The target was a MoaF-like domain-containing protein, with this sequence: MITQLTGRSYRFDLGDLLVRFTFDSPTQGSFVVVQGAGLAPDGHAETVALNLQEIREGVFLNSWTEASGATVTHLEDFENGKLYSNVTVDGTLHHFVGTIKEA

The starting antibody Fv, numbered sequentially along each chain, was: VH: QVQLVQSGAEVKKPGASVKVSCKASGYTYTNYNIHWVRQAPGQGLEWMGRIFHLRPTPKYAPRLQDRVTMTRDTSTSTVYMELSSLRSEDTAVYYCARLVNNEDIPEDYWGQGTTVTVSS VL: DVVMTQSPLSLPVTLGQPASISCKSSQSLVDEFGDIKLNWFQQRPGQSPRRLIYELSNRDSGVPDRFSGSGSGTDFTLKISRVEAEDVGVYYCMQNLEPSLTFGQGTRLEIK

All structures were computer-generated, and the effects on binding were predicted from them rather than measured.

As long as VH N101D and VL F33N were both included, the binder was expected to underperform the starting design. The pair put a negative charge in CDR-H3 and replaced an aromatic ring in CDR-L1 with a small amide. Neither binder could be placed reliably on the target, so no contact explained the result, and the two mutations were dropped together.

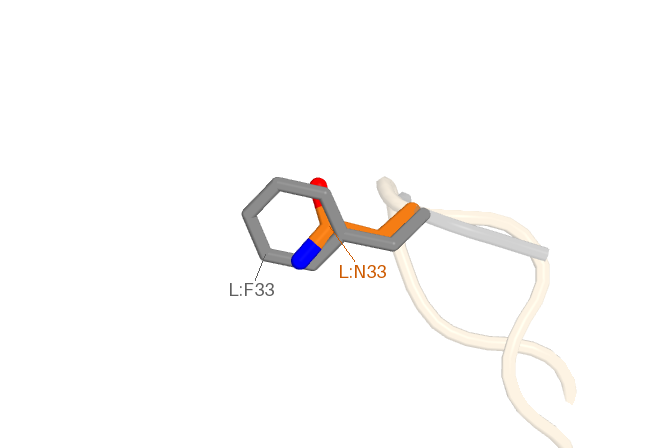
VL F33N, with the old binder laid onto the new pose, the old side chain gray and the new one orange; target residues, blue in other close-ups, are too distant to appear. Dashes in these pictures mark polar contacts in a single prediction; the text goes by what most predictions agree on, which may be fewer bonds.

If VH N33L was made, the binder was predicted to bind the target worse. Leucine brought a hydrophobic side chain of similar size to this CDR-H1 position. The binding mode remained uncertain, leaving the cause unknown, and the starting design was still the running best.

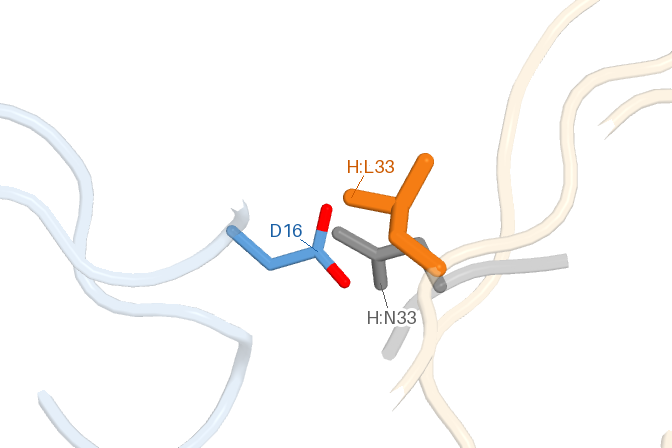
VH N33L beside target D16.

What VL D31N produced in the prediction was tighter binding. The mutation removed a negative charge from CDR-L1 while preserving the side chain's shape, and the binder now adopted a defined position on the target. VL N31 itself only grazed target L18, so the benefit may have come from the change in charge more than from a direct contact. This mutant became the running best.

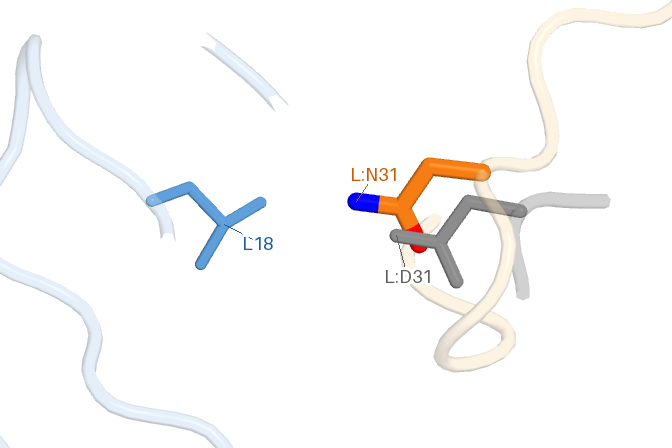
VL D31N beside target L18.

VH N31S was predicted, relative to the running best, to be beneficial for binding. In CDR-H1, asparagine had only brushed target H94, H95 and F96. Serine rested against F96 and hydrogen-bonded to the backbone of H95, including through its own backbone. The shorter side chain plausibly let the loop approach this target strand more closely. VH F52 also gained contact with target A37, while VH L54 eased away from target H94. The mutation was carried forward with VL D31N.

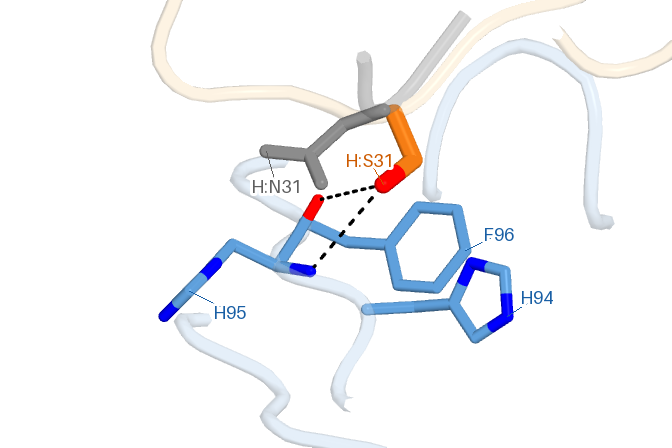
VH N31S with target H94, H95 and F96.

The binder bearing VL F33Y was expected to stick to the target far worse than the running best. This CDR-L1 phenylalanine had nestled among target R11, L18, V19, R20, V34 and A103, a patch of hydrophobic residues and long arginine side chains. With tyrosine, no reliable placement emerged. The site may have lacked room or a hydrogen-bonding partner for the added hydroxyl, and phenylalanine stayed.

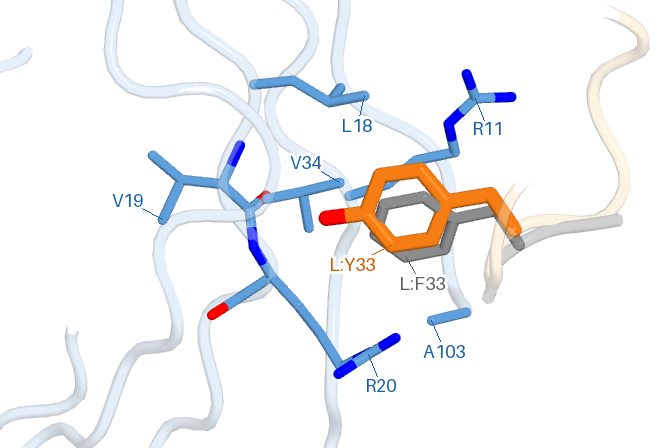
VL F33Y with target R11, L18, V19, R20, V34 and A103.

As long as it included VH T30M and VL D35Q, the binder was predicted to fall short of the running best. In CDR-H1, methionine kept threonine's contact with target F96 and reached V97. In CDR-L1, glutamine traded a salt bridge with target R11 for a hydrogen bond to target D13. The bridge from VL E55 to R11 also vanished, as did the contacts of VH Y29 with target V97 and VL F33 with target A103. Lost charge pairing was a plausible cause, although neither mutation was isolated. Both were discarded.

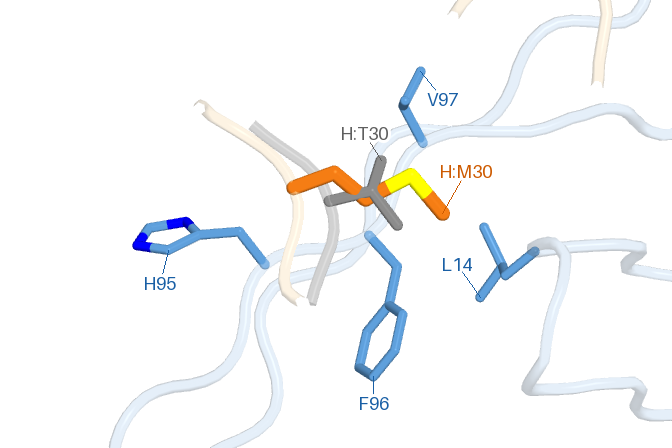
VH T30M with target L14, H95, F96 and V97.

If VH R50L was made, the binder was expected to bind about equally well. The CDR-H2 arginine had only skimmed target A37 and G38, and leucine made no lasting contact. Apparently little depended on this side chain in that design. The running best was unchanged.

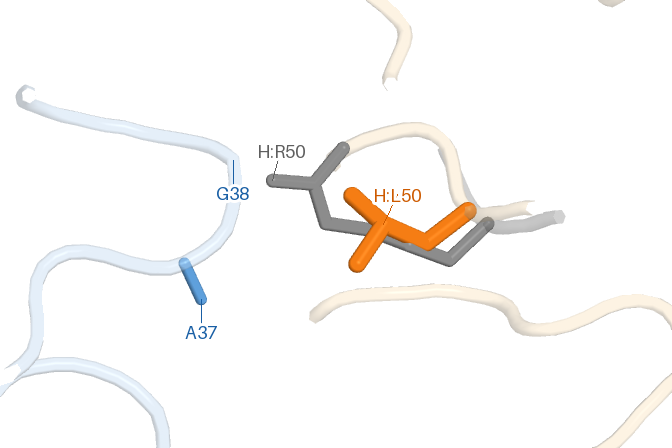
VH R50L near target A37 and G38.

What VL D35I produced was weaker predicted binding. Isoleucine lay against target R11 but could not form the salt bridge that aspartate had made, and VH F52 lost its contact with target A37. Nonpolar contact with the arginine seemed a poor substitute for an opposite charge, and the mutant was set aside.

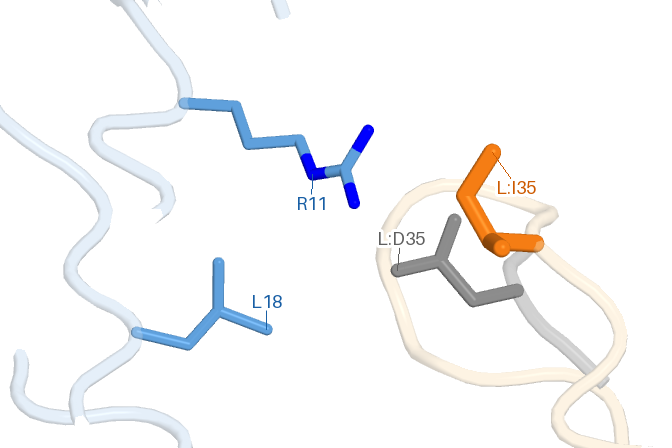
VL D35I with target R11 and L18.

VL D35S was computed to be highly detrimental to binding, relative to the running best. Serine replaced the salt bridge to target R11 with a hydrogen bond, and VL E55 lost its own bridge to that arginine. Every neutral replacement for VL D35 had accompanied a decline, suggesting that its charge mattered. The contacts did not fully explain the size of this drop, since the glutamine-containing mutant had also lost both bridges. Aspartate was retained.

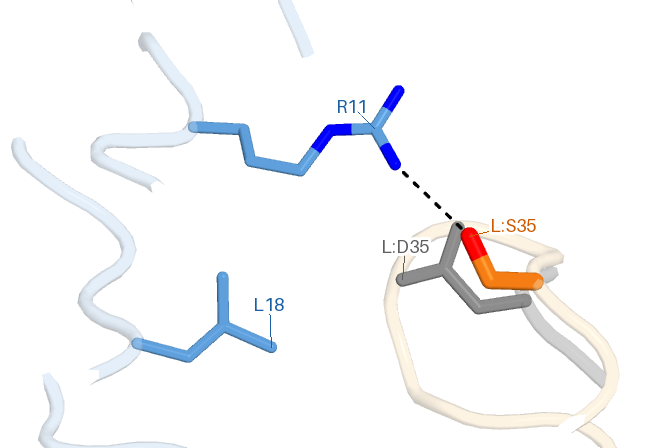
VL D35S with target R11 and L18.

The binder bearing VH N33H was predicted to hold the target less well than the running best. Asparagine had sat against target D16 and hydrogen-bonded to it through the binder's backbone. Histidine preserved both interactions and added another hydrogen bond to D16. The contacts therefore did not account for the loss, though the ring may have fitted less comfortably. The mutation was not kept.

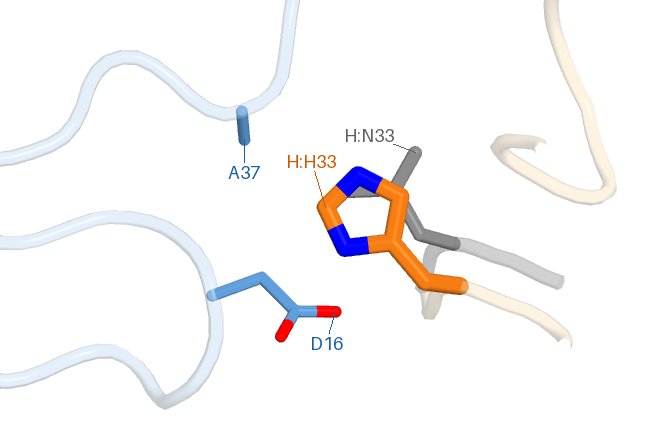
VH N33H with target D16 and A37.

As long as VH N33F was present, the binder was expected to trail the running best. Phenylalanine maintained the backbone hydrogen bond and the contact with target D16, and also touched target A37. Placing a bulky hydrophobic ring beside a carboxylate may have cost more than the added contact returned. Asparagine remained.

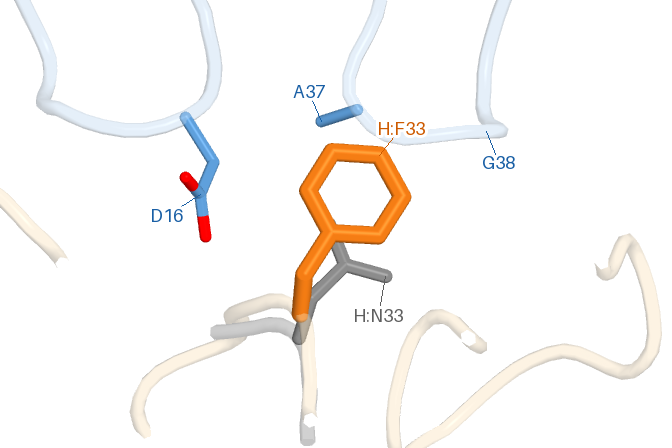
VH N33F with target D16, A37 and G38.

If VL K37Y was made, the modelled binder bound the target worse. The CDR-L1 lysine had hydrogen-bonded to target Q35, and tyrosine did the same while also leaning against it. These contacts offered no clear explanation, although the lost positive charge or the extra bulk could have mattered. The running best kept its lysine.

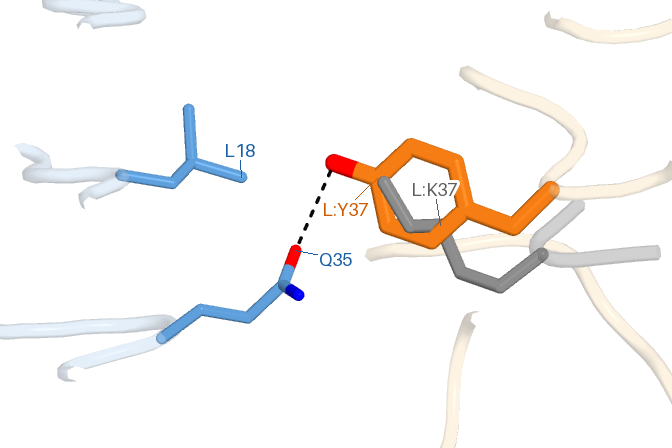
VL K37Y with target L18 and Q35.

What VH T30L produced was essentially unaltered predicted binding. Where threonine had touched target F96, leucine spanned H95, F96 and V97. Elsewhere, VH L54 met target H94 and VH D104 met target V97, but VH Y29 left V97 and VH F52 left target A37. The gains and losses appeared to cancel, and the mutation was not adopted.

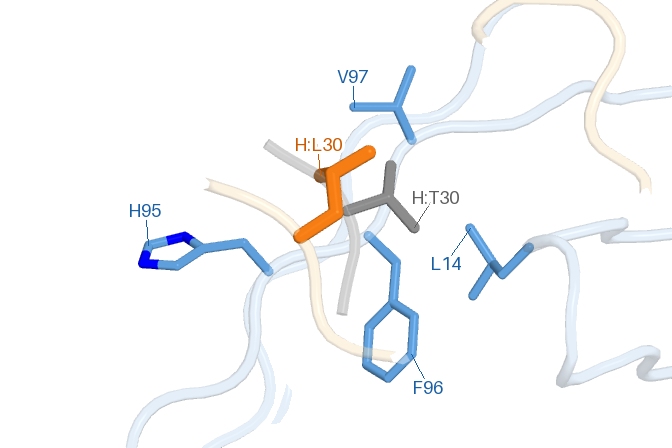
VH T30L with target L14, H95, F96 and V97.

VH N101L was predicted to be roughly neutral for binding, relative to the running best. The CDR-H3 asparagine had made only glancing contact with target G15, and leucine found no steady partner, although VH S31 gained contact with target H94. The position seemed peripheral to the interface, and the running best stood.

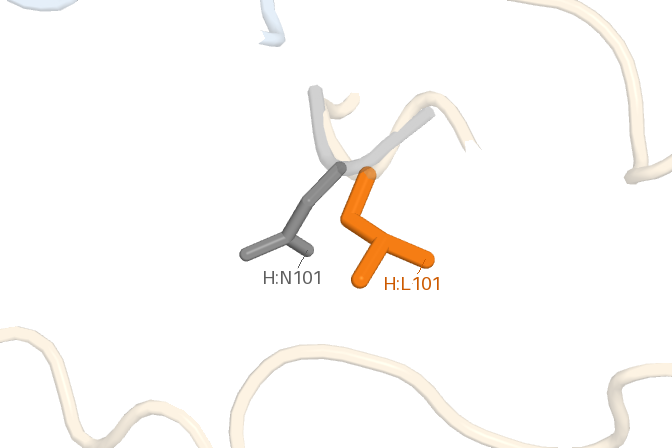
VH N101L, with no target residue near enough to be drawn.

The binder bearing VH N33W was expected to stick less well than the running best. Tryptophan spread across target D16, A37, L39 and F96 and hydrogen-bonded to the backbone of A37, but its own backbone no longer bonded to D16. VH L54 and D104 gained contacts with target H94 and V97, respectively, while VH F52 and N102 lost theirs with target A37 and G15. The mutant was rejected. With leucine, histidine and phenylalanine also unfavorable, this position appeared to need a side chain both compact and polar.

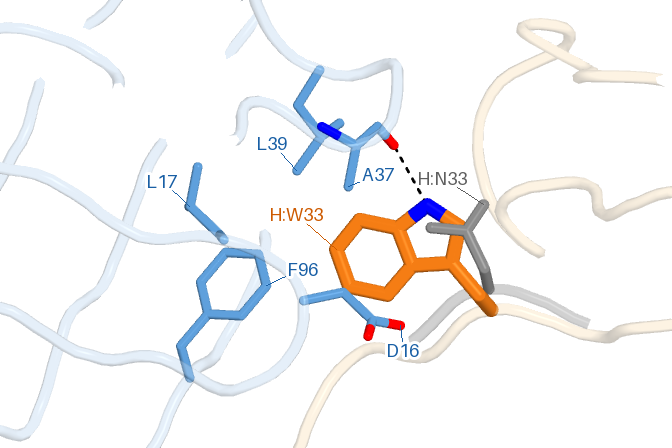
VH N33W with target D16, L17, A37, L39 and F96.

As long as VH T30L and VH R55M were included together, the binder was predicted to underperform the running best by a wide margin. VH T30 had touched target F96, and VH R55, in CDR-H2, had lain against target H94; the double mutant could not be positioned with confidence. Because T30L alone had been about neutral, the result pointed to R55M, at least in this combination. Methionine offered length without arginine's charge or hydrogen-bond donors, which may have been needed here. Neither mutation was kept.

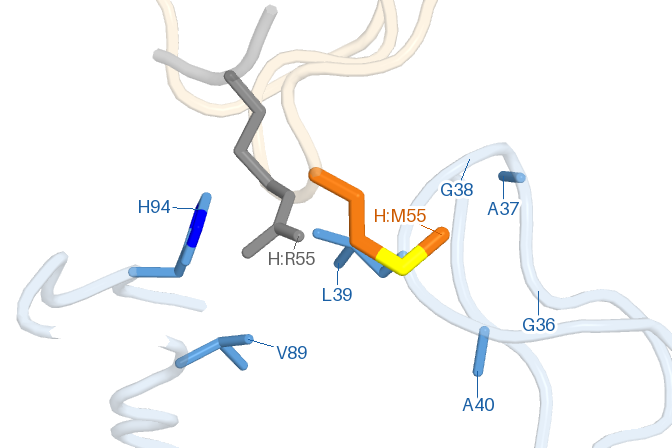
VH R55M, laid onto the earlier design's pose, with target G36, A37, G38, L39, A40, V89 and H94.

If VH Y29N and VH L54S were made, the binder was predicted to bind the target better. In CDR-H1, tyrosine had hydrogen-bonded to target N86 and rested on H95 and V97, whereas asparagine bonded to the backbone of H95. In CDR-H2, leucine had only grazed target T92, L93 and H94, and serine made no persistent contact. VH S31 gained contact with target H94 and VH R55 with target D90, while VH T30 lost target F96. Smaller polar side chains may have let the loops settle more favorably, but neither mutation could be credited alone. Both were kept.

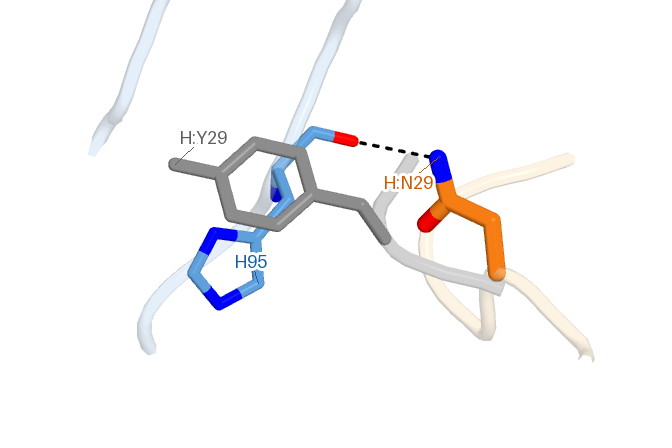
VH Y29N beside target H95, with the old binder laid onto the new pose.

The best design overall combined VH Y29N, N31S and L54S with VL D31N. It was predicted to bind far better than the starting design, with moderate confidence in the modelled interface. Its sequence was: VH: QVQLVQSGAEVKKPGASVKVSCKASGYTNTSYNIHWVRQAPGQGLEWMGRIFHSRPTPKYAPRLQDRVTMTRDTSTSTVYMELSSLRSEDTAVYYCARLVNNEDIPEDYWGQGTTVTVSS VL: DVVMTQSPLSLPVTLGQPASISCKSSQSLVNEFGDIKLNWFQQRPGQSPRRLIYELSNRDSGVPDRFSGSGSGTDFTLKISRVEAEDVGVYYCMQNLEPSLTFGQGTRLEIK

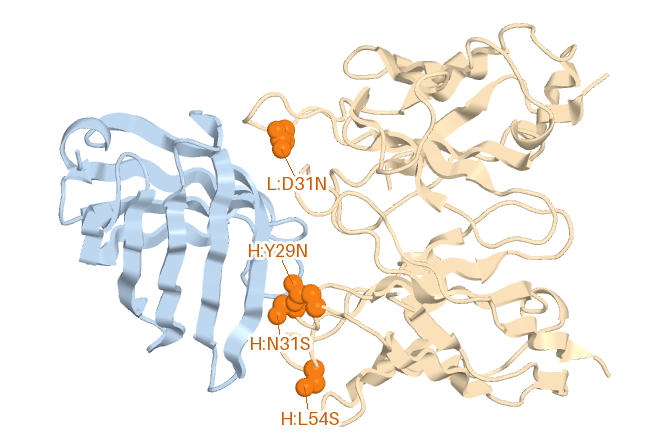
The whole final complex, with the target pale blue, the binder pale orange and the side chains that differ from the start as orange spheres.

Against this target, the predictions favored small polar residues along the strand containing H94, H95 and F96. VH S31 and N29 hydrogen-bonded to its backbone, while the rings of VH F52 and H53 lay against it. Beside target D16 and A37, asparagine at VH 33 outperformed every replacement tried. The patch around target L18 and V34 favored phenylalanine at VL 33.

Complementary charges completed the modelled interface: VL D35 and E55 paired with target R11, VL E32 with target R20, VH D104 with target K82, and VH R55 with target D90. Of these, only VL D35 and VH R55 had been probed by mutation. At VL 31, by contrast, a neutral amide was preferred to an acid. The predictions argued against adding a hydroxyl to VL F33, neutralizing VL D35 or probably VH R55, putting tyrosine at VL 37, and placing bulky or hydrophobic residues at VH 33, even when they touched more of the target.